User: A histidine on a helix is the standout feature of this site on a BolA family transcriptional regulator from Myxococcota, with greasy side chains and two lysines nearby. I have a minibinder that docks there, and I want to know what makes it better.
Target sequence: MTPDQIAAKVRAALPDAEVALEDLTGTKDHWKIRVVSTAFAGKSLMARHRLINAALADELKGPIHALTMELHAPDEAR
Starting binder: GSKKIRIFLDPKTGEIEWEETDDFTFLRFLDPDGITYFLLAKNGNGILMAIPKDASKEEIKKRLKNFEKQIEKFKKEEREKAKAQQ

Co-folded model of the target and the binder:
């Protein structure tokens, strides 16, 4: 699975998302993802992670084993 | 030091276990599809690991070991970010 495919899944769920990805282990199954989206504004820690879990639900069942996340609203991304 | 908060719910229903340690929130929860998630988080940042319901014991052990390594790296980075925001 490629970074572009992961980013496309996130943007399908969060159309305004700025997405950056890094393959932390070189094995394409543990990714660091940074997402900036208005969808995170006012949302709790758990709610933000649930949005990403839902966007990548199929991938978390298979090719993605772990995901390091930085999830910010636009006013938090400084 | 800091108090830990642990929540253990009915194991029959697949439940959220919740614990707070070292200024981080740790969650273990079960998705309806049978995936077990482990999340360590602070603020808007977190590290999530997924274990499918049909994973072998060997695969689970491997993922937990890798997760422990990534947790230490994640914690270090988050503490450094907190210091840099002065």
């Amino acid at each position: 699975m490629t970074p572009d495919q992961i980013a496309a899944k996130v943007r399908a769920a969060l159309p305004d998302a700025e997405v950056a990805l890094e393959d932390l282990t070189g094995t394409k199954d543990h990714w660091k993802i940074r997402v900036v989206s208005t969808a995170f504004a006012g949302k709790s820690l758990m709610a933000r992670h649930r949005l990403i879990n839902a966007a990548l639900a199929d991938e978390l069942k298979g090719p993605i084993h772990a995901l390091t996340m930085e999830l910010h609203a636009p006013d938090e991304a400084r | 030091g800091s108090k830990k908060i642990r929540i253990f719910l009915d194991p029959k229903t697949g439940e959220i276990e919740w614990e707070e340690t070292d200024d981080f929130t740790f969650l273990r929860f079960l998705d309806p599809d049978g995936i077990t998630y482990f999340l360590l988080a602070k603020n808007g940042n977190g590290i999530l690991m997924a274990i499918p319901k049909d994973a072998s014991k060997e695969e689970i052990k491997k993922r937990l070991k890798n997760f422990e390594k990534q947790i230490e790296k994640f914690k270090k980075e988050e503490r450094e970010k907190a210091k840099a925001q002065q």

Model: That histidine is target H49. Around it lie M46, N53, L60 and K61, with the strand residues L67 to E70 alongside. The binder covers them with strands and one long helix. Everything here is computed: the structures are models, and each effect is a score from a structure predictor, with no experiment behind it.

User: Start with the binder's helix. N66 has no steady target contact. What does N66S do?

Model: It ranks better, so S66 joins the template. The serine now grazes target H30, while the backbone H-bond between binder G44 and target L71 disappears. Serine is smaller than asparagine, which may let the helix sit more comfortably near H30, but so faint a contact explains little.

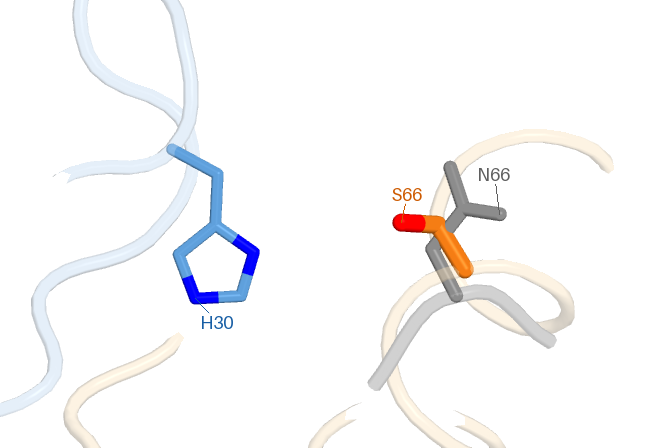
Close-up of N66S beside target H30, with the old side chain in gray, the new one in orange and target residues in blue. These views use one predicted model apiece and draw its polar contacts as dashes; only those that persist from model to model count as bonds in the text.

User: Next, two strand positions. L39 packs against H49, and I47 against T68. What about L39N with I47V?

Model: The pair is predicted to boost binding, and both mutations are kept. N39 loses its hold on H49, while V47 still covers T68. The whole pose shifts: binder F38 and L40 now pack on H49, and the backbone of G44 H-bonds to it. Contacts from I35 to K61, Y37 to L60 and A41 to L45 are lost. The gain may come from an aromatic and an aliphatic side chain covering H49 together, though the two mutations can't be separated.

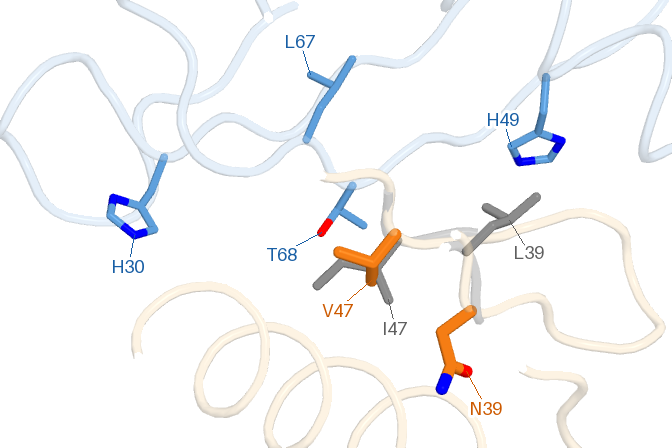
Close-up of L39N and I47V with target H30, H49, L67 and T68.

User: In the new template, F29 touches M46, D33 pairs with K61, and F38 covers H49. How does F29Y, D33R, F38D fare?

Model: The modelled interaction gets far weaker, and the template stays put. The predictor no longer places these residues reliably. A likely factor is charge: D33R swaps a partner for K61 into a residue that repels it. F38D also removes a ring from H49, so the blame can't be assigned to one mutation.

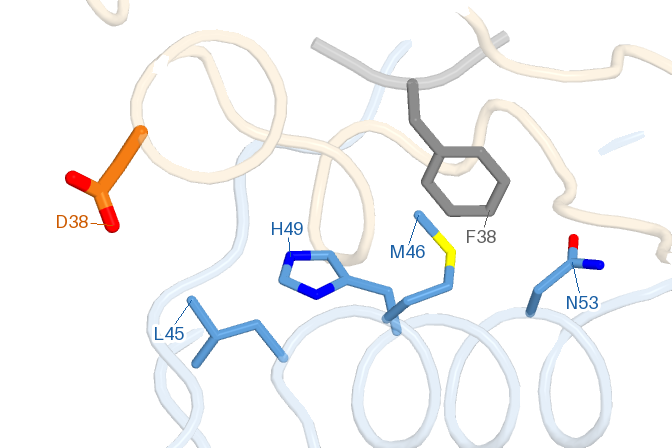
Close-up of F38D, laid onto the earlier design's pose, with target L45, M46, H49 and N53.

User: Q70, on the helix, packs on L24 and A66 and H-bonds to T68 and the backbone of W31. N45, on an edge strand, packs on E70. What of N45F plus Q70L?

Model: This variant ranks far worse and is dropped. The model loses confidence in the docking. Leucine can't make the H-bonds that Q70 makes with its side chain, which probably hurts, but N45F changes at the same time and its share is unknown.

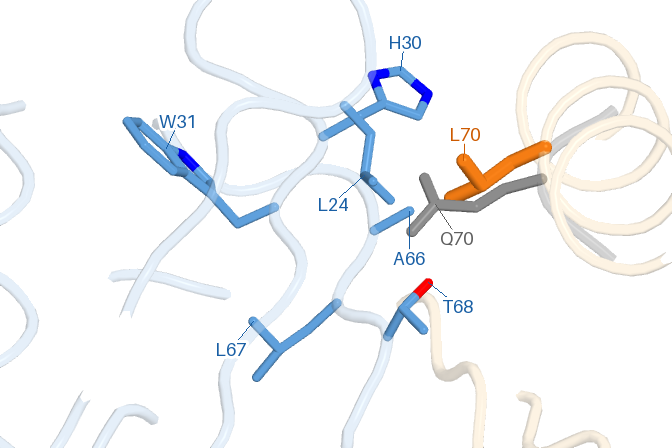
Close-up of Q70L with target L24, H30, W31, A66, L67 and T68.

User: And F38V with R63Q? R63 is the helix residue whose side chain H-bonds to the backbone of L60, K61 and G62.

Model: Together they are predicted to diminish binding severely, so F38 and R63 remain. Neither new side chain is placed with any certainty. Valine is smaller than phenylalanine and has no ring to lay against H49, a plausible cause, although glutamine's shorter reach at 63 could matter as well.

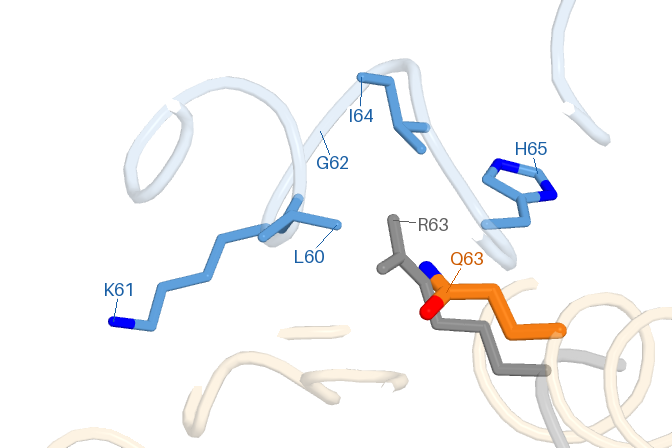
Close-up of R63Q, laid onto the earlier design's pose, with target L60, K61, G62, I64 and H65.

User: T36 only brushes N53, and M49 only brushes H65. What happens with T36E and M49I?

Model: The variant ranks far worse, and the template is unchanged. I49 does find packing on A66, but E36 holds nothing steadily. Elsewhere, L27 leaves M46, and F38 and L40 leave H49, while I35, Y37 and A41 pick up K61, N53 and L45. With contacts both won and lost, the model doesn't show clearly why the drop is so large.

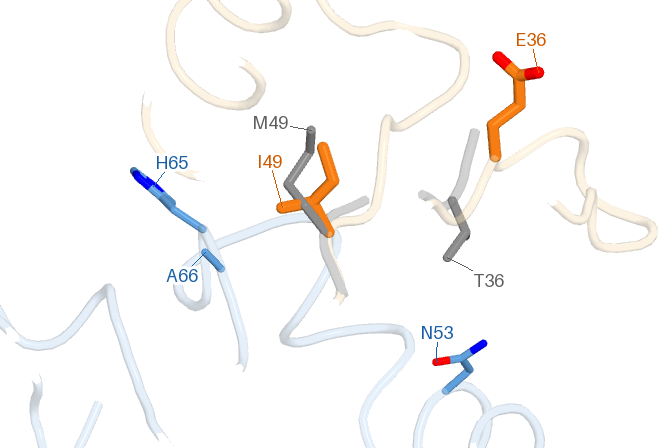
Close-up of T36E and M49I with target N53, H65 and A66.

User: Now L40K, at a leucine that packs on H49, together with V47T, next to T68.

Model: The modelled interaction becomes far weaker, so neither is adopted. T47 keeps its packing on T68 and even adds an H-bond, and Q70 reaches H30. K40, however, has no steady contact. A charged lysine is a poor substitute for a greasy leucine here, which is the likelier problem, though the pair isn't tested apart.

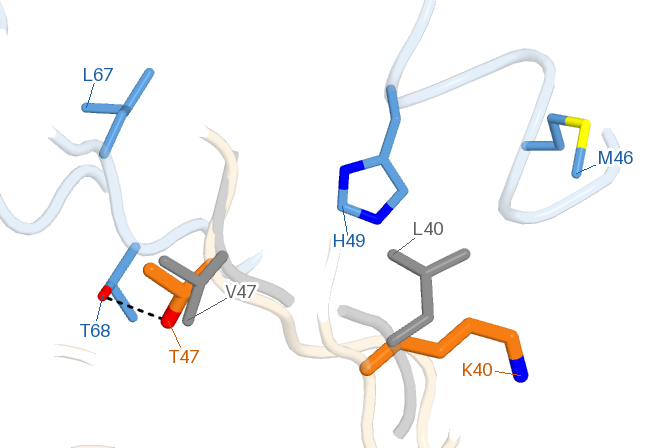
Close-up of L40K and V47T with target M46, H49, L67 and T68.

User: L48 sits mid-strand, packing on N53, L60 and M69, with its backbone bonded to L67. What does L48K do alone?

Model: It is predicted to diminish binding by a wide margin, and L48 stays. Here a single mutation carries the whole effect. Lysine brings a positive charge into a spot lined by L60 and M69, and the predictor can no longer settle on a pose.

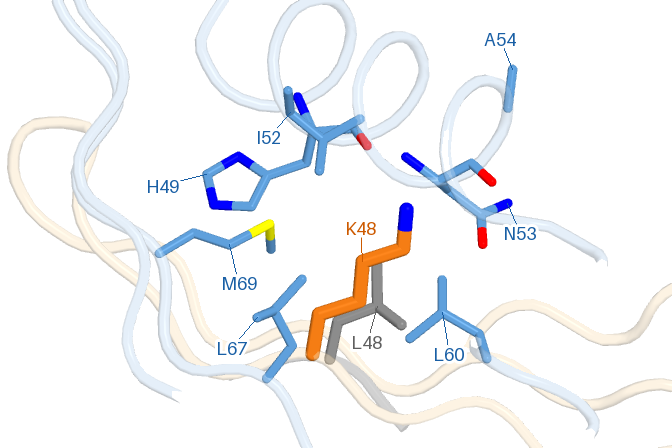
Close-up of L48K, laid onto the earlier design's pose, with target H49, I52, N53, A54, L60, L67 and M69.

User: L27 packs on M46 from a neighbouring strand. Does L27V matter?

Model: Hardly: it ranks level with the template, which keeps L27. V27 still packs on M46. L48 also touches L67, and E77 forms a salt bridge with K32, yet the score barely moves. One aliphatic side chain seems to do about as well as another here.

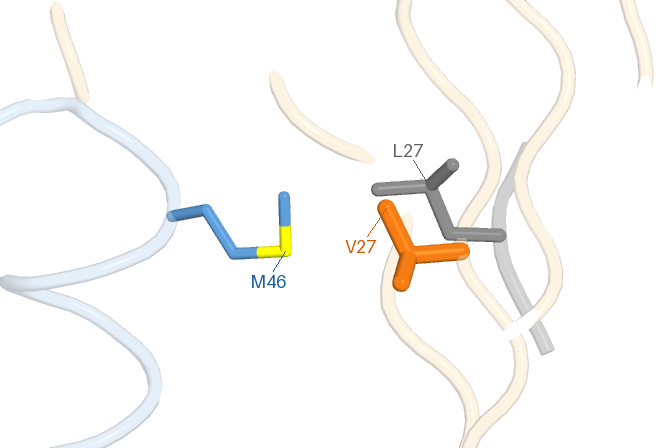
Close-up of L27V with target M46.

User: What about L48A, M49I and S66T in one variant? S66 now both H-bonds to and packs on H30.

Model: It ranks far worse, and all three are discarded. None of the new side chains is positioned dependably. Alanine is probably too small to fill the space L48 fills against L60 and M69, but the other two mutations may contribute.

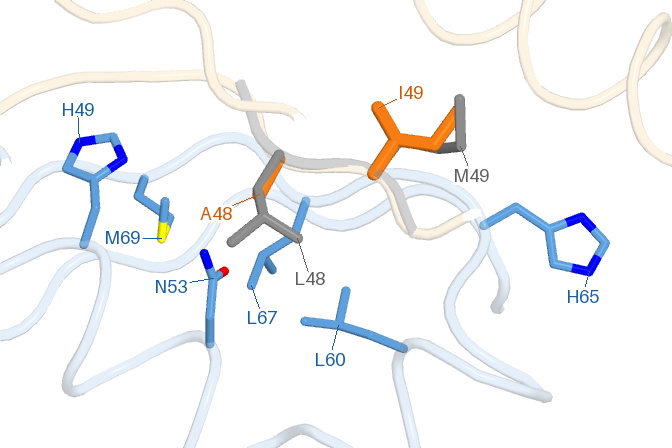
Close-up of L48A and M49I with target H49, N53, L60, H65, L67 and M69.

User: N45 lies on E70, and the small A50 lies on L60. How about N45R with A50R?

Model: The modelled interaction gets much weaker, so the template holds. An arginine at 45 has the right charge for E70, but that doesn't rescue the variant. A50R puts a long, charged side chain where a small one meets L60, a possible cause that this pair can't prove.

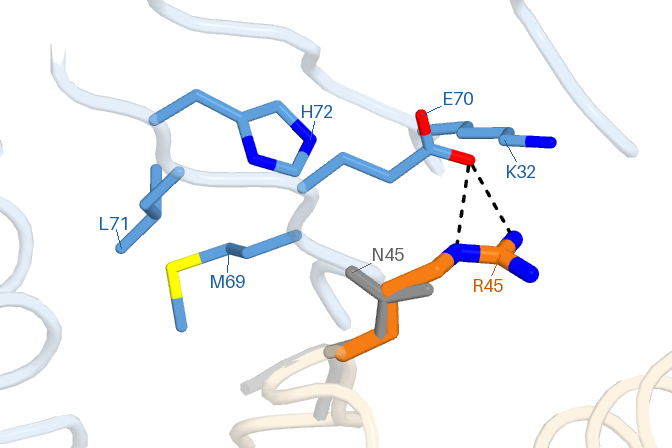
Close-up of N45R with target K32, M69, E70, L71 and H72.

User: K42 and N43 are in a loop and merely skim L45. Are K42Q and N43M tolerated?

Model: No, the double variant ranks far worse and is set aside. The predicted docking becomes unreliable. Such slight contacts with L45 don't account for so large a fall, and the reason stays open.

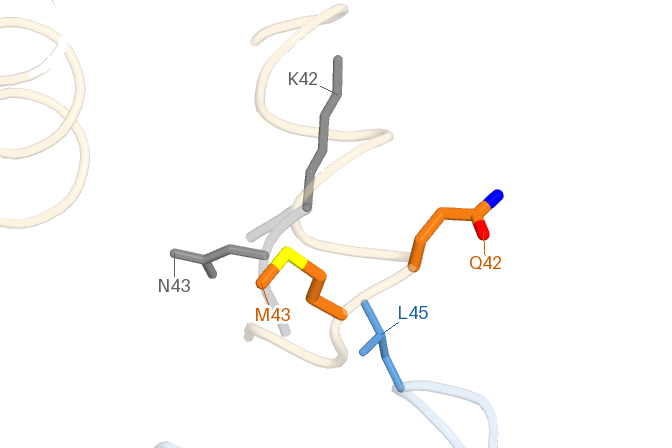
Close-up of K42Q and N43M, laid onto the earlier design's pose, with target L45.

User: Next, F38I, S66W and Q70E, touching the H49, H30 and T68 regions at once.

Model: Binding is predicted to diminish sharply, and none is carried forward. Again no trustworthy pose emerges. Tryptophan is far bulkier than the serine beside H30 and may not fit, but the losses of the F38 ring and of Q70's neutral amide are mixed in.

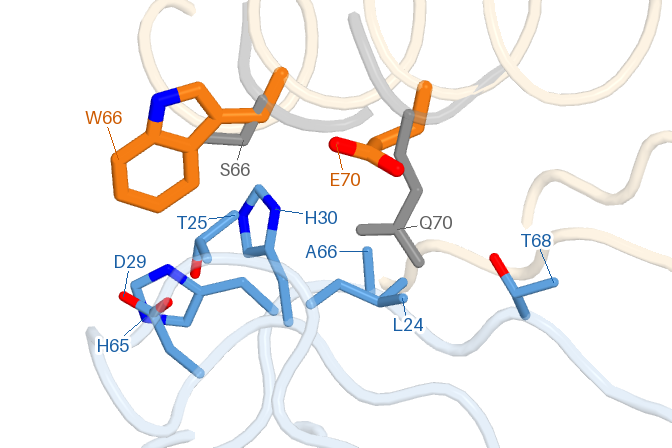
Close-up of S66W and Q70E with target L24, T25, D29, H30, H65, A66 and T68.

User: Back to two familiar positions: L27F and L48V?

Model: This pair ranks better, and both enter the template. F27 packs on M46 and H49. V48 keeps L60 and M69, adds L67 and lets go of N53. I35 returns to K61, and Y37 reaches N53 and L60, while F38 and L40 leave H49 and D33 loses its salt bridge with K61. The larger aromatic at 27 may help by covering more of the target, but its share is not isolated.

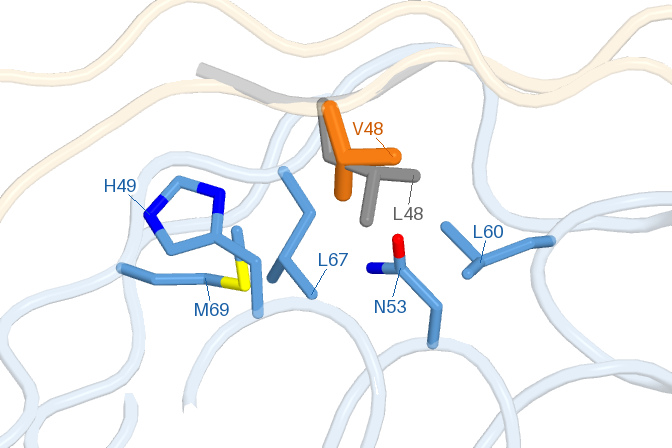
Close-up of L48V with target H49, N53, L60, L67 and M69.

User: L30 and K75 touch nothing steadily, while N39 now H-bonds to H49 and N53. What about L30P, N39L and K75V?

Model: The modelled interaction gets stronger, and all three are kept, which returns position 39 to its original leucine. None of the new side chains contacts the target steadily. Instead, F38 packs on H49 and N53 again and D33 packs on K61, while F27 leaves H49, I35 leaves K61 and Y37 leaves N53. Any benefit is therefore indirect, and the contacts don't show which mutation brings it.

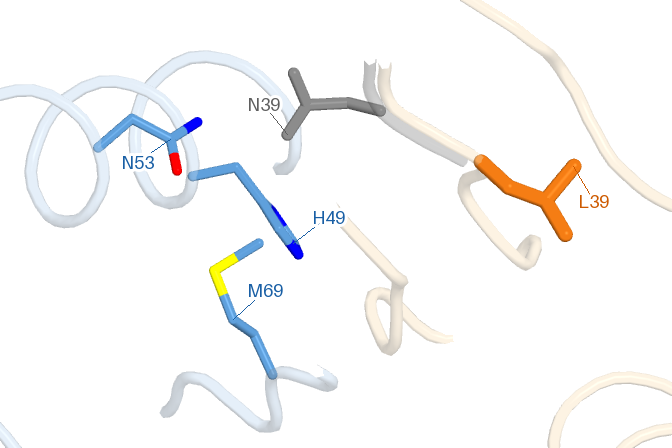
Close-up of N39L with target H49, N53 and M69.

User: G44 H-bonds to H49 through its backbone, and V48 packs on L60, L67 and M69. Does G44Y with V48N help?

Model: It ranks worse, though not drastically, and the template stands. Y44 packs on L45 and R48 and keeps the backbone H-bond. L40 gains L45, and N45 gains an H-bond to H72. But N48 keeps only M69 of its packing, and F38 loses M69. Polar asparagine suits the greasy patch less well than valine, a probable but unseparated cause.

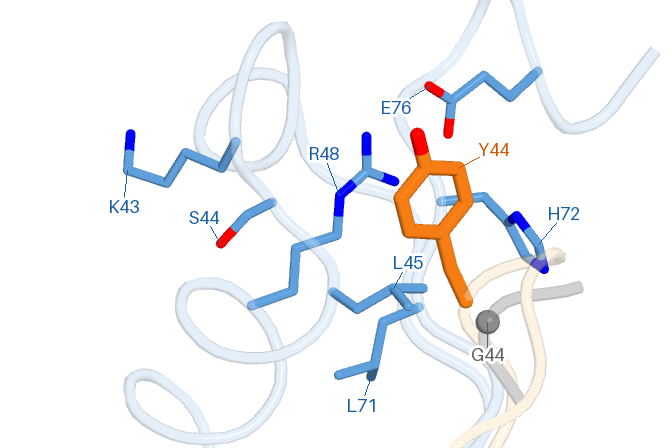
Close-up of G44Y with target K43, S44, L45, R48, L71, H72 and E76.

User: So which design ends up best, and how does it differ from the start?

Model: It is the template with L30P, N39L and K75V added. Relative to the start it carries L27F, L30P, I47V, L48V, N66S and K75V, and it ranks far better.
Best design: GSKKIRIFLDPKTGEIEWEETDDFTFFRFPDPDGITYFLLAKNGNGVVMAIPKDASKEEIKKRLKSFEKQIEKFVKEEREKAKAQQ

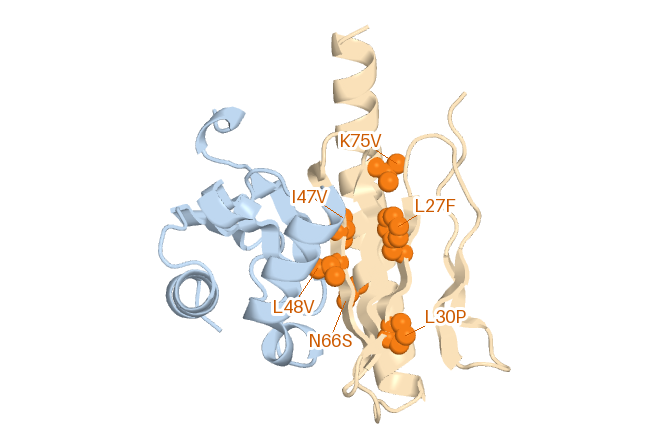
The whole final complex, with the target in pale blue, the binder in pale orange and the side chains that differ from the start as orange spheres.

User: What does this target want from a binder, then?

Model: The predictions favor a greasy centre with polar contacts around it. Position 48 is the clearest case: it wants a mid-sized aliphatic, leucine or valine, against L60 and M69. Lysine fails there on its own, and variants with alanine or asparagine also rank worse.

Around M46 and H49, keep F38 aromatic and L40 aliphatic. Every variant that replaces either one falls far behind, always alongside other mutations. Position 27 is more forgiving: leucine and valine score alike, and phenylalanine appears in a better pair.

On the helix, keep S66 small and polar by H30, Q70 for its H-bonds to T68 and the backbone of W31, and R63 for the backbone of L60 to G62. Keep D33 acidic near K61 and A50 small against L60. The evidence for these comes from combined mutations, so it is suggestive only.

Above all, avoid placing a charge in the greasy centre. Be wary, too, of positions that seem idle: the loop pair K42 and N43 hardly touches the target, yet changing both is predicted to cost a great deal.